The target is an MmcQ/YjbR family DNA-binding protein from Bacteroidales.

Target sequence: MVIFTESLNIEEVRDYCLAKPFVTEDMPFGDGYVTFRIAGKIFCCLPLARGRIVQLKWNPDEFDDVVETYSYVCQAWHWHKRHMIQFDFDESPIPDSVVQMLIDRSYQYVKGRLTKRQKAELGL

Starting nanobody sequence: QVQLQESGGGLVQAGGSLRLSCAASGRTFSINVMGWFRQAPGKEREFVATIYFSSDSIYYTDSVKGRFTISRDNAKNTVYLQMNSLKPDDTAVYYCAASDKGYVDYRDPIDYDYWGQGTQVTVSS

Computed backbone of the complex, before any changes:
Amino acid sequence: MVIFTESLNIEEVRDYCLAKPFVTEDMPFGDGYVTFRIAGKIFCCLPLARGRIVQLKWNPDEFDDVVETYSYVCQAWHWHKRHMIQFDFDESPIPDSVVQMLIDRSYQYVKGRLTKRQKAELGL
Amino acid sequence: QVQLQESGGGLVQAGGSLRLSCAASGRTFSINVMGWFRQAPGKEREFVATIYFSSDSIYYTDSVKGRFTISRDNAKNTVYLQMNSLKPDDTAVYYCAASDKGYVDYRDPIDYDYWGQGTQVTVSS
Repeated sequence: MVIFTESLNIEEVRDYCLAKPFVTEDMPFGDGYVTFRIAGKIFCCLPLARGRIVQLKWNPDEFDDVVETYSYVCQAWHWHKRHMIQFDFDESPIPDSVVQMLIDRSYQYVKGRLTKRQKAELGL
Repeated sequence: QVQLQESGGGLVQAGGSLRLSCAASGRTFSINVMGWFRQAPGKEREFVATIYFSSDSIYYTDSVKGRFTISRDNAKNTVYLQMNSLKPDDTAVYYCAASDKGYVDYRDPIDYDYWGQGTQVTVSS
């Protein structure tokens, strides 16, 4: 285990998600699963019961590219195939900038898929 | 695989009621969530109501709360949408959807694996 596995912790990931516009937090699945939503749609899940894992909604058309680019990124278990990726801070060091970029892309992907009504309600 | 078949749509006057049914067939033992979406002409498909089979948690979009009720039978492979106090704005094709995944965002249609062909509901003034 390399020293950089602790550069961004799960609490900092939570704070990063909550700082984004229009984000809400809930635990819809129980079992210590925290989700972050924009306009009610999930973009990030922290399965705290399973360890230091971040799960992110992902554009399925971009799934192969992200998993080929980042060795520590894989399909998220228990979600719709190819629609969620995950990474585990305990398996590999991950640069803070990459963590934030992956979260940002997930957020923007879900934000772009909001209905016209939902976007209008948010002033988007 | 799972196949979904909606029924119960039709033409009704405002203030009236309809009951939609969605029968699931095939490998139904794995279904974890079933719900209803609707799409009006020129609009995007939107969430209406969902029931999670593992927890019996039920969720509705705000515009139908108090008017629509989702339920399921004891066999747990058929869900119903009782639609009361119908308004012209409820006019749409109603789609049944289901997923066999452990985690599903009930509001996000991309999370659902299986879809019916839809049943038309038309509410006249």

All structures and binding outcomes described here are computed predictions, not measurements.

## Variant 1

The predicted effect of p.Tyr112Ser is strongly negative, and the starting design remains the parent. Binder Tyr112, in CDR3, only grazes target His80, yet the serine variant cannot be placed reliably on the target. So slight a contact does not explain the loss; the ring may instead support the loop's shape.

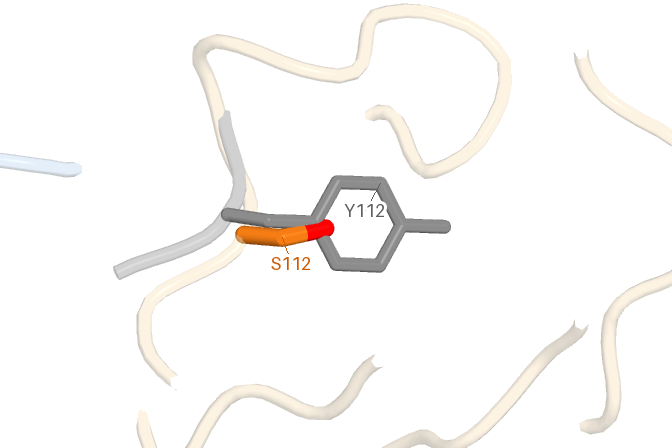
The p.Tyr112Ser site has the old side chain in gray and the new in orange, with no target residue (blue in other close-ups) near enough to draw. Throughout, dashed lines are the polar contacts of just the one model drawn; the discussion ignores those that don't recur across predictions.

## Variant 2

Combining p.Tyr52Lys + p.Lys101Tyr + p.Tyr103Trp + p.Ile110Asn has a negative predicted effect. In the parent, Tyr52 of CDR2 brushes target Phe29. In CDR3, Lys101 lies against target Trp79 and His80, Tyr103 sits among the target's aromatic rings, and Ile110 meets target His83. The variant's binding geometry is uncertain, and no single edit can be blamed.

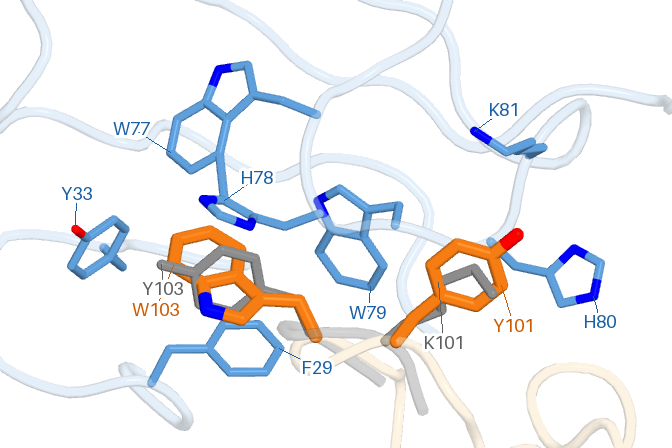
The edits p.Tyr103Trp + p.Lys101Tyr appear with target residues including Phe29, Tyr33, Trp79 and His80.

## Variant 3

For p.Ile110Met, the predicted effect is negative. The parent's CDR3 isoleucine rests against target His83 and hydrogen-bonds to it through its own backbone. Methionine is also hydrophobic, but longer, unbranched and more flexible. The site may prefer a compact side chain, although there is no dependable model of the new contacts.

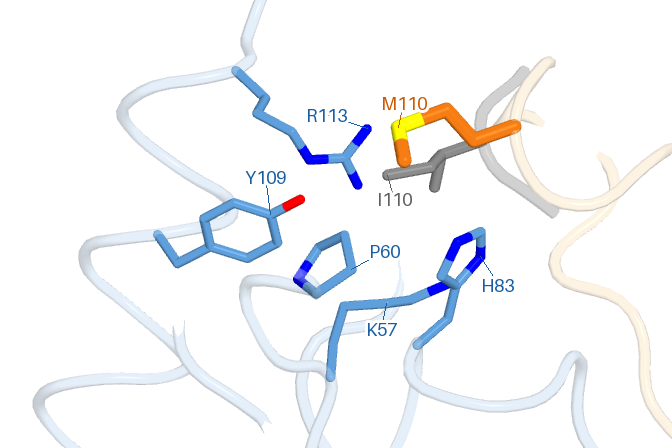
The p.Ile110Met site is shown with target Lys57, His83, Tyr109 and Arg113.

## Variant 4

The edit p.Val104Gly has a large negative predicted effect. Binder Val104, in CDR3, makes only marginal contact with target Phe29 and Trp79, but with glycine the complex is poorly defined. Removing the side chain gives the backbone more freedom, which plausibly unsettles the neighboring interface residues.

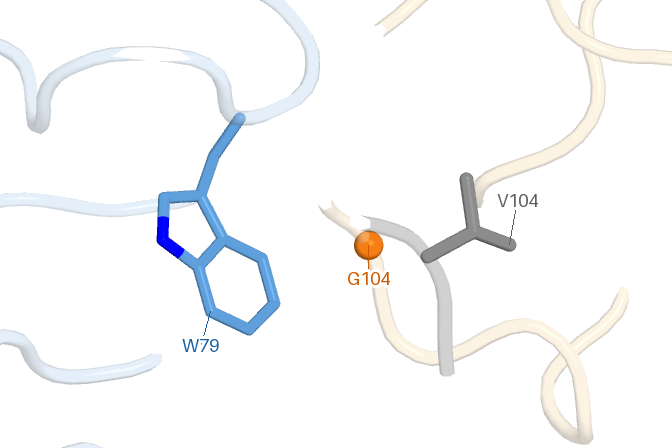
The p.Val104Gly site is drawn beside target Trp79.

## Variant 5

With p.Gly102Tyr + p.Tyr103Trp + p.Asp108Tyr + p.Ile110Asp, all in CDR3, the predicted effect is strongly negative. The parent's Gly102 and Tyr103 hydrogen-bond backbone to backbone with target His78, while its Asp108 forms salt bridges with target Lys57 and Arg113. The edits add bulk at the backbone pairing, remove that carboxylate and put a charge at hydrophobic binder position 110. Any of these could explain why no clear binding mode emerges.

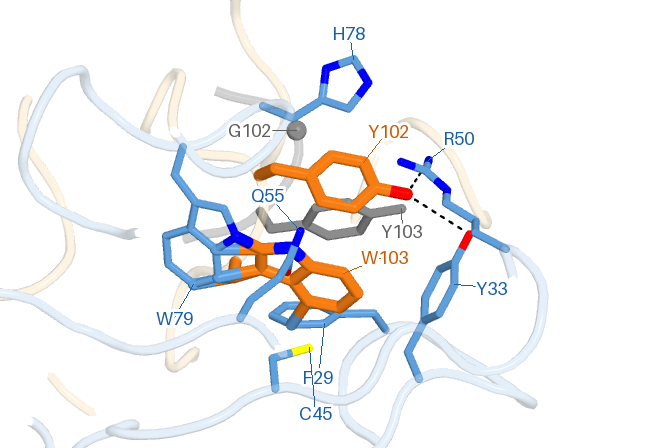
The edits p.Tyr103Trp + p.Gly102Tyr are shown near target Phe29, Tyr33, His78 and Trp79.

## Variant 6

A strongly negative effect is predicted for p.Asp111Tyr. In the parent, this CDR3 aspartate forms a salt bridge with target Lys57. Tyrosine is neutral and much larger, so lost charge pairing, crowding or both are likely causes. Its own contacts cannot be assigned reliably.

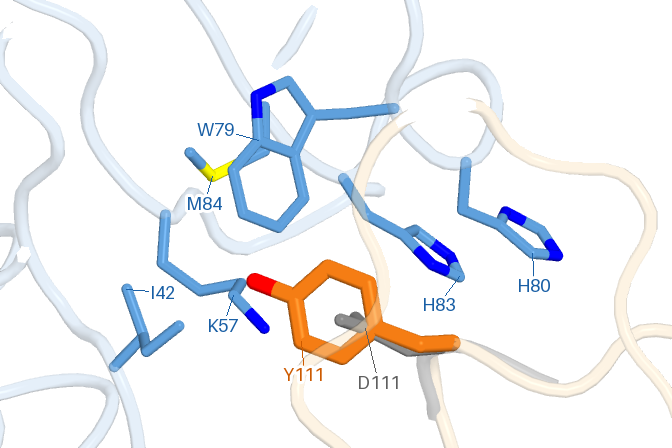
The p.Asp111Tyr variant is overlaid on the parent's pose, near target Ile42, Lys57, Trp79 and His83.

## Variant 7

Together, p.Lys101Arg + p.Asp105Glu + p.Asp111Glu + p.Asp113Ile have a large negative predicted effect. In the parent's CDR3, Asp105 pairs with target Arg37 and hydrogen-bonds to the backbone of target Ile42. Binder Asp111 pairs with target Lys57, and binder Asp113 hydrogen-bonds to target His80. Only p.Asp113Ile alters charge, yet the variant has no trustworthy placement. The longer glutamates may fit the salt bridges poorly, but their effect is not isolated.

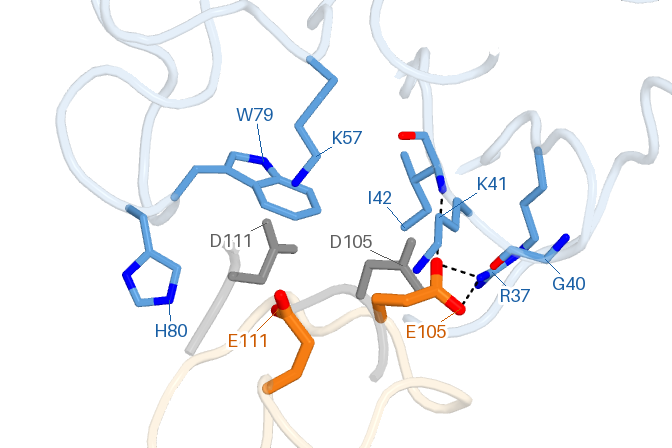
Target Arg37, Ile42 and Lys57 are among the residues drawn around p.Asp105Glu + p.Asp111Glu.

## Variant 8

The predicted effect of p.Tyr103Glu + p.Tyr106Leu + p.Ile110Leu + p.Tyr112Trp is strongly negative. Among these CDR3 residues, Tyr103 contacts target Phe29, Tyr33, His78 and Trp79, an aromatic setting that probably suits a carboxylate poorly. Binder Ile110 meets target His83, while Tyr106 and Tyr112 only skim target Arg37 and His80, respectively. The new interface is unresolved, and the edits' contributions cannot be separated.

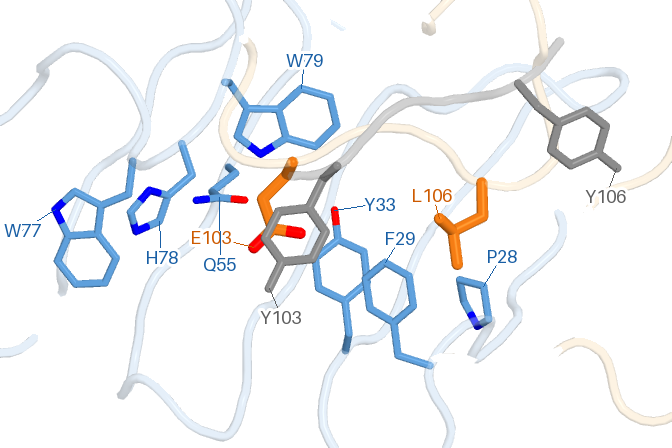
The edits p.Tyr103Glu + p.Tyr106Leu appear with target Pro28, Phe29, Tyr33 and Trp79.

## Variant 9

On its own, p.Tyr103Gly has a negative predicted effect. It removes the CDR3 ring that fills the target's aromatic patch, along with the hydroxyl that hydrogen-bonds to target Tyr33. Glycine could in principle keep the backbone bond to target His78, but the variant finds no convincing orientation, suggesting that side-chain packing matters here.

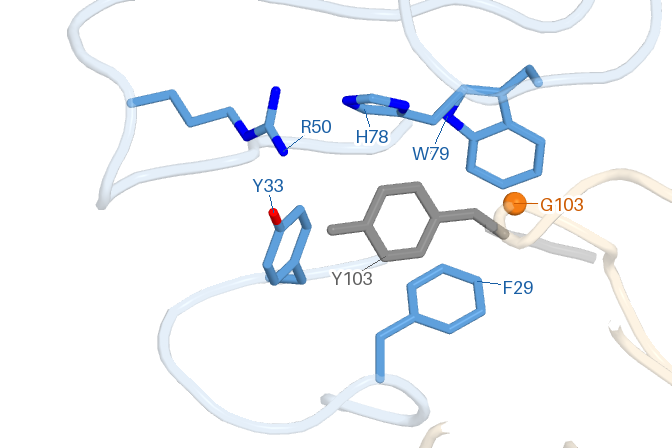
The p.Tyr103Gly site is shown among target Phe29, Tyr33, Arg50, His78 and Trp79.

## Variant 10

For p.Arg107Asn, the predicted effect is strongly positive, and the variant becomes the parent. Binder Arg107, in CDR3, lies against target Gly40 but holds its positive charge close to target Arg37. The neutral asparagine keeps the Gly40 contact and adds a hydrogen bond to that residue's backbone. Binder Tyr106 also settles against target Arg37. Relief of charge repulsion is a likely reason for the gain, perhaps helped by the new contacts.

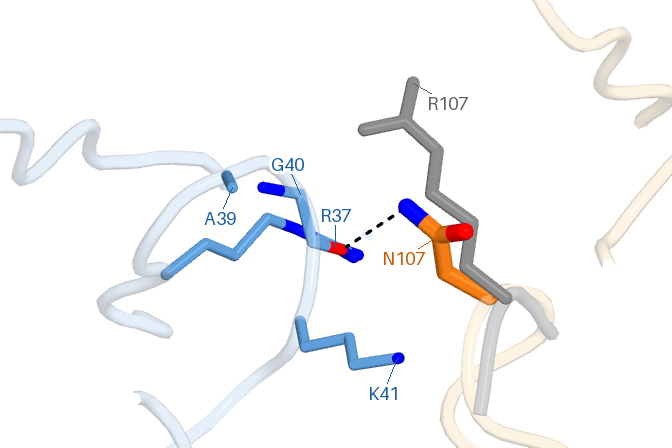
The p.Arg107Asn site is drawn with target Arg37, Ala39, Gly40 and Lys41.

## Variant 11

The set p.Tyr59Ile + p.Gly102Gln + p.Asp105Tyr + p.Ile110Leu has a strongly negative predicted effect and is not kept. Binder Tyr59, in CDR2, is in faint contact with target Pro28. In CDR3, Gly102 pairs with the backbone of target His78, and Ile110 rests against target His83 and Arg113. Losing the salt bridge from binder Asp105 to target Arg37 is a plausible cause, but the edits are confounded and the new arrangement is uncertain.

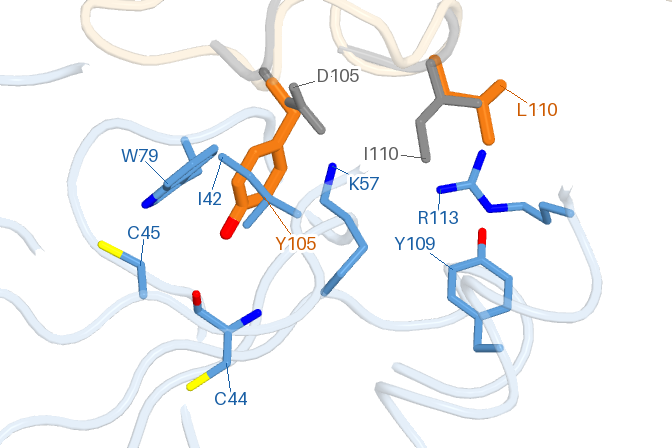
The edits p.Asp105Tyr + p.Ile110Leu are shown with the variant overlaid on the parent's pose, near target Ile42, Lys57, Trp79 and Arg113.

## Variant 12

A positive effect is predicted for p.Pro109Leu, which is carried forward alongside p.Arg107Asn. The CDR3 proline only grazes target Lys41, and leucine makes no persistent contact with the target, so contacts do not explain the gain. Releasing proline's backbone constraint may let the neighboring residues sit more favorably.

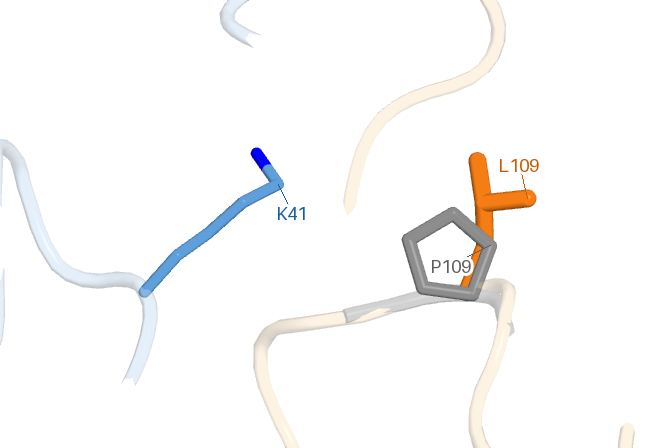
The p.Pro109Leu site appears beside target Lys41.

## Variant 13

The predicted effect of p.Lys101Ser is negative, leaving the parent unchanged. The long CDR3 lysine lies along target Trp79 and His80. Serine trades that packing for a hydrogen bond to the backbone of target His78, while binder Tyr59 gains contact with target Pro28. In this parent, the new interactions apparently do not repay the lost packing.

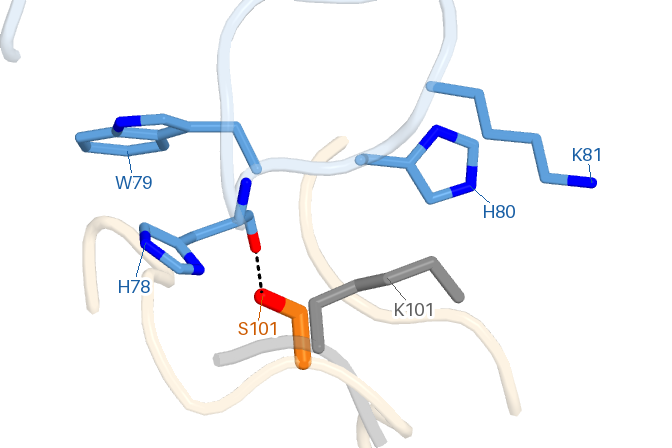
The p.Lys101Ser site is shown with target His78, Trp79, His80 and Lys81.

## Variant 14

Combining p.Lys101Ser + p.Val104Ala + p.Ile110Val + p.Asp113Gln gives a positive predicted effect, and all of these CDR3 edits enter the parent. Binder Ser101 now keeps contact with target Trp79 and hydrogen-bonds to the backbone of target His80. Binder Ala104, like valine, just brushes target Phe29 and Trp79; unlike glycine, it may still restrain the loop.

Binder Ile110 leans on target Arg113 in the outgoing parent. Valine keeps that contact, also meets target His83, and hydrogen-bonds through its backbone to target His80. Binder Gln113 rests against His80 in place of the aspartate's hydrogen bond. Elsewhere, binder Tyr106 and Asn107 lose their packing against target Arg37 and Gly40, respectively.

Since p.Lys101Ser alone is unfavorable, the accompanying edits seem either to outweigh it or to change how the serine sits. A better fit around target His80 is plausible, but no single edit can be credited.

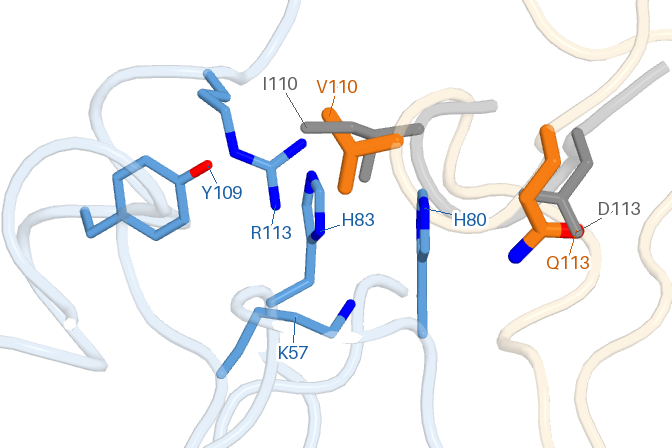
The edits p.Ile110Val + p.Asp113Gln are drawn with target Lys57, His80, His83, Tyr109 and Arg113.

## Variant 15

With p.Tyr103Leu, the predicted effect is roughly neutral, and the parent keeps tyrosine. At this CDR3 position, both residues contact target Phe29, Tyr33, His78 and Trp79 and make the backbone bond to His78. The earlier hydrogen bond to target Tyr33 is already absent in this parent. Taken with the glycine result, this suggests that hydrophobic bulk matters more than aromaticity.

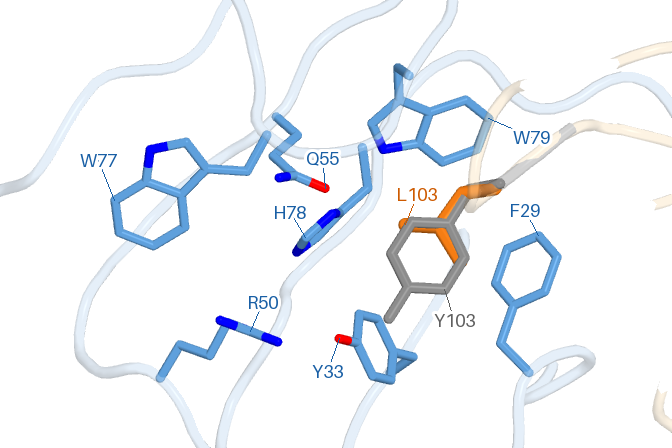
The p.Tyr103Leu site is shown among target residues including Phe29, Tyr33, His78 and Trp79.

## Variant 16

The edit p.Tyr106Leu has a strongly negative predicted effect and is not kept. The CDR3 tyrosine only skims target Arg37, and leucine has no lasting target contact. Binder Tyr52, in CDR2, also loses its packing against target Phe29. This indirect loss suggests that the Tyr106 ring helps organize the binding loops.

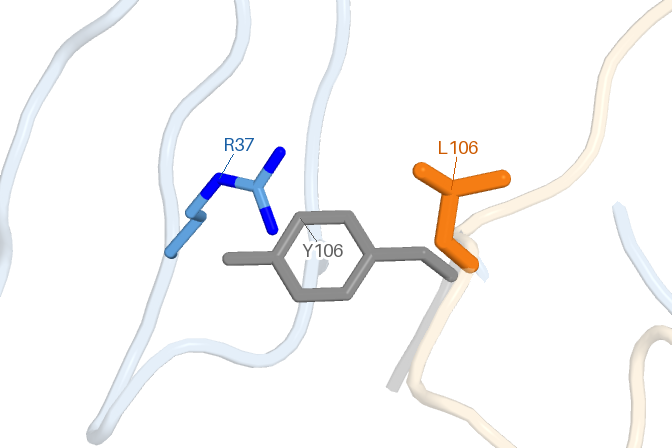
The p.Tyr106Leu site is drawn next to target Arg37.

## Final design

The best design overall is variant 14, which carries p.Lys101Ser + p.Val104Ala + p.Arg107Asn + p.Pro109Leu + p.Ile110Val + p.Asp113Gln. Relative to the start, the predicted effect is strongly positive, and the interface is modelled with confidence.

Final sequence: QVQLQESGGGLVQAGGSLRLSCAASGRTFSINVMGWFRQAPGKEREFVATIYFSSDSIYYTDSVKGRFTISRDNAKNTVYLQMNSLKPDDTAVYYCAASDSGYADYNDLVDYQYWGQGTQVTVSS

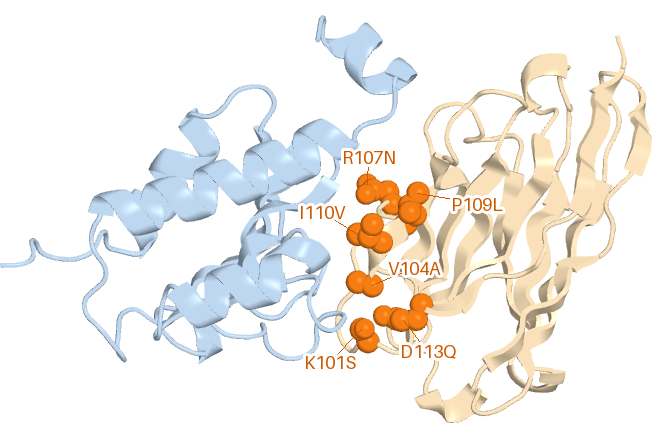
The final complex has the target in pale blue and the binder in pale orange, with side chains that differ from the start as orange spheres.

## What the target favors

The predictions favor a CDR3 that offers acidic side chains to the target's basic residues. Binder Asp105 pairs with target Arg37, Asp108 with target Lys57 and Arg113, and Asp111 with target Lys57, although only Asp111 is tested alone. At binder position 107, a neutral side chain that can hydrogen-bond to the backbone of target Gly40 is much preferred to arginine. The unedited framework also takes part, with Glu44 meeting target Thr115 and Lys116, and Glu46 pairing with target Arg117.

At the target's aromatic patch, the models favor a sizeable hydrophobic residue, tyrosine or leucine, at binder position 103. Its backbone and that of binder Gly102 pair with target His78, while binder Tyr52 covers target Phe29. Binder Ser101, Ala104, Val110 and Gln113 are favored as a set, and leucine is preferred to proline at binder position 109.

The predictions argue against positive charge near target Arg37 and against replacing the binder's salt-bridging aspartates with bulky neutral residues. They also disfavor glycine at binder positions 103 and 104, methionine at 110, and serine at 101 as a lone edit. Binder Tyr106 and Tyr112 are best retained, since the replacements tried carry a large predicted cost despite how little either ring touches the target.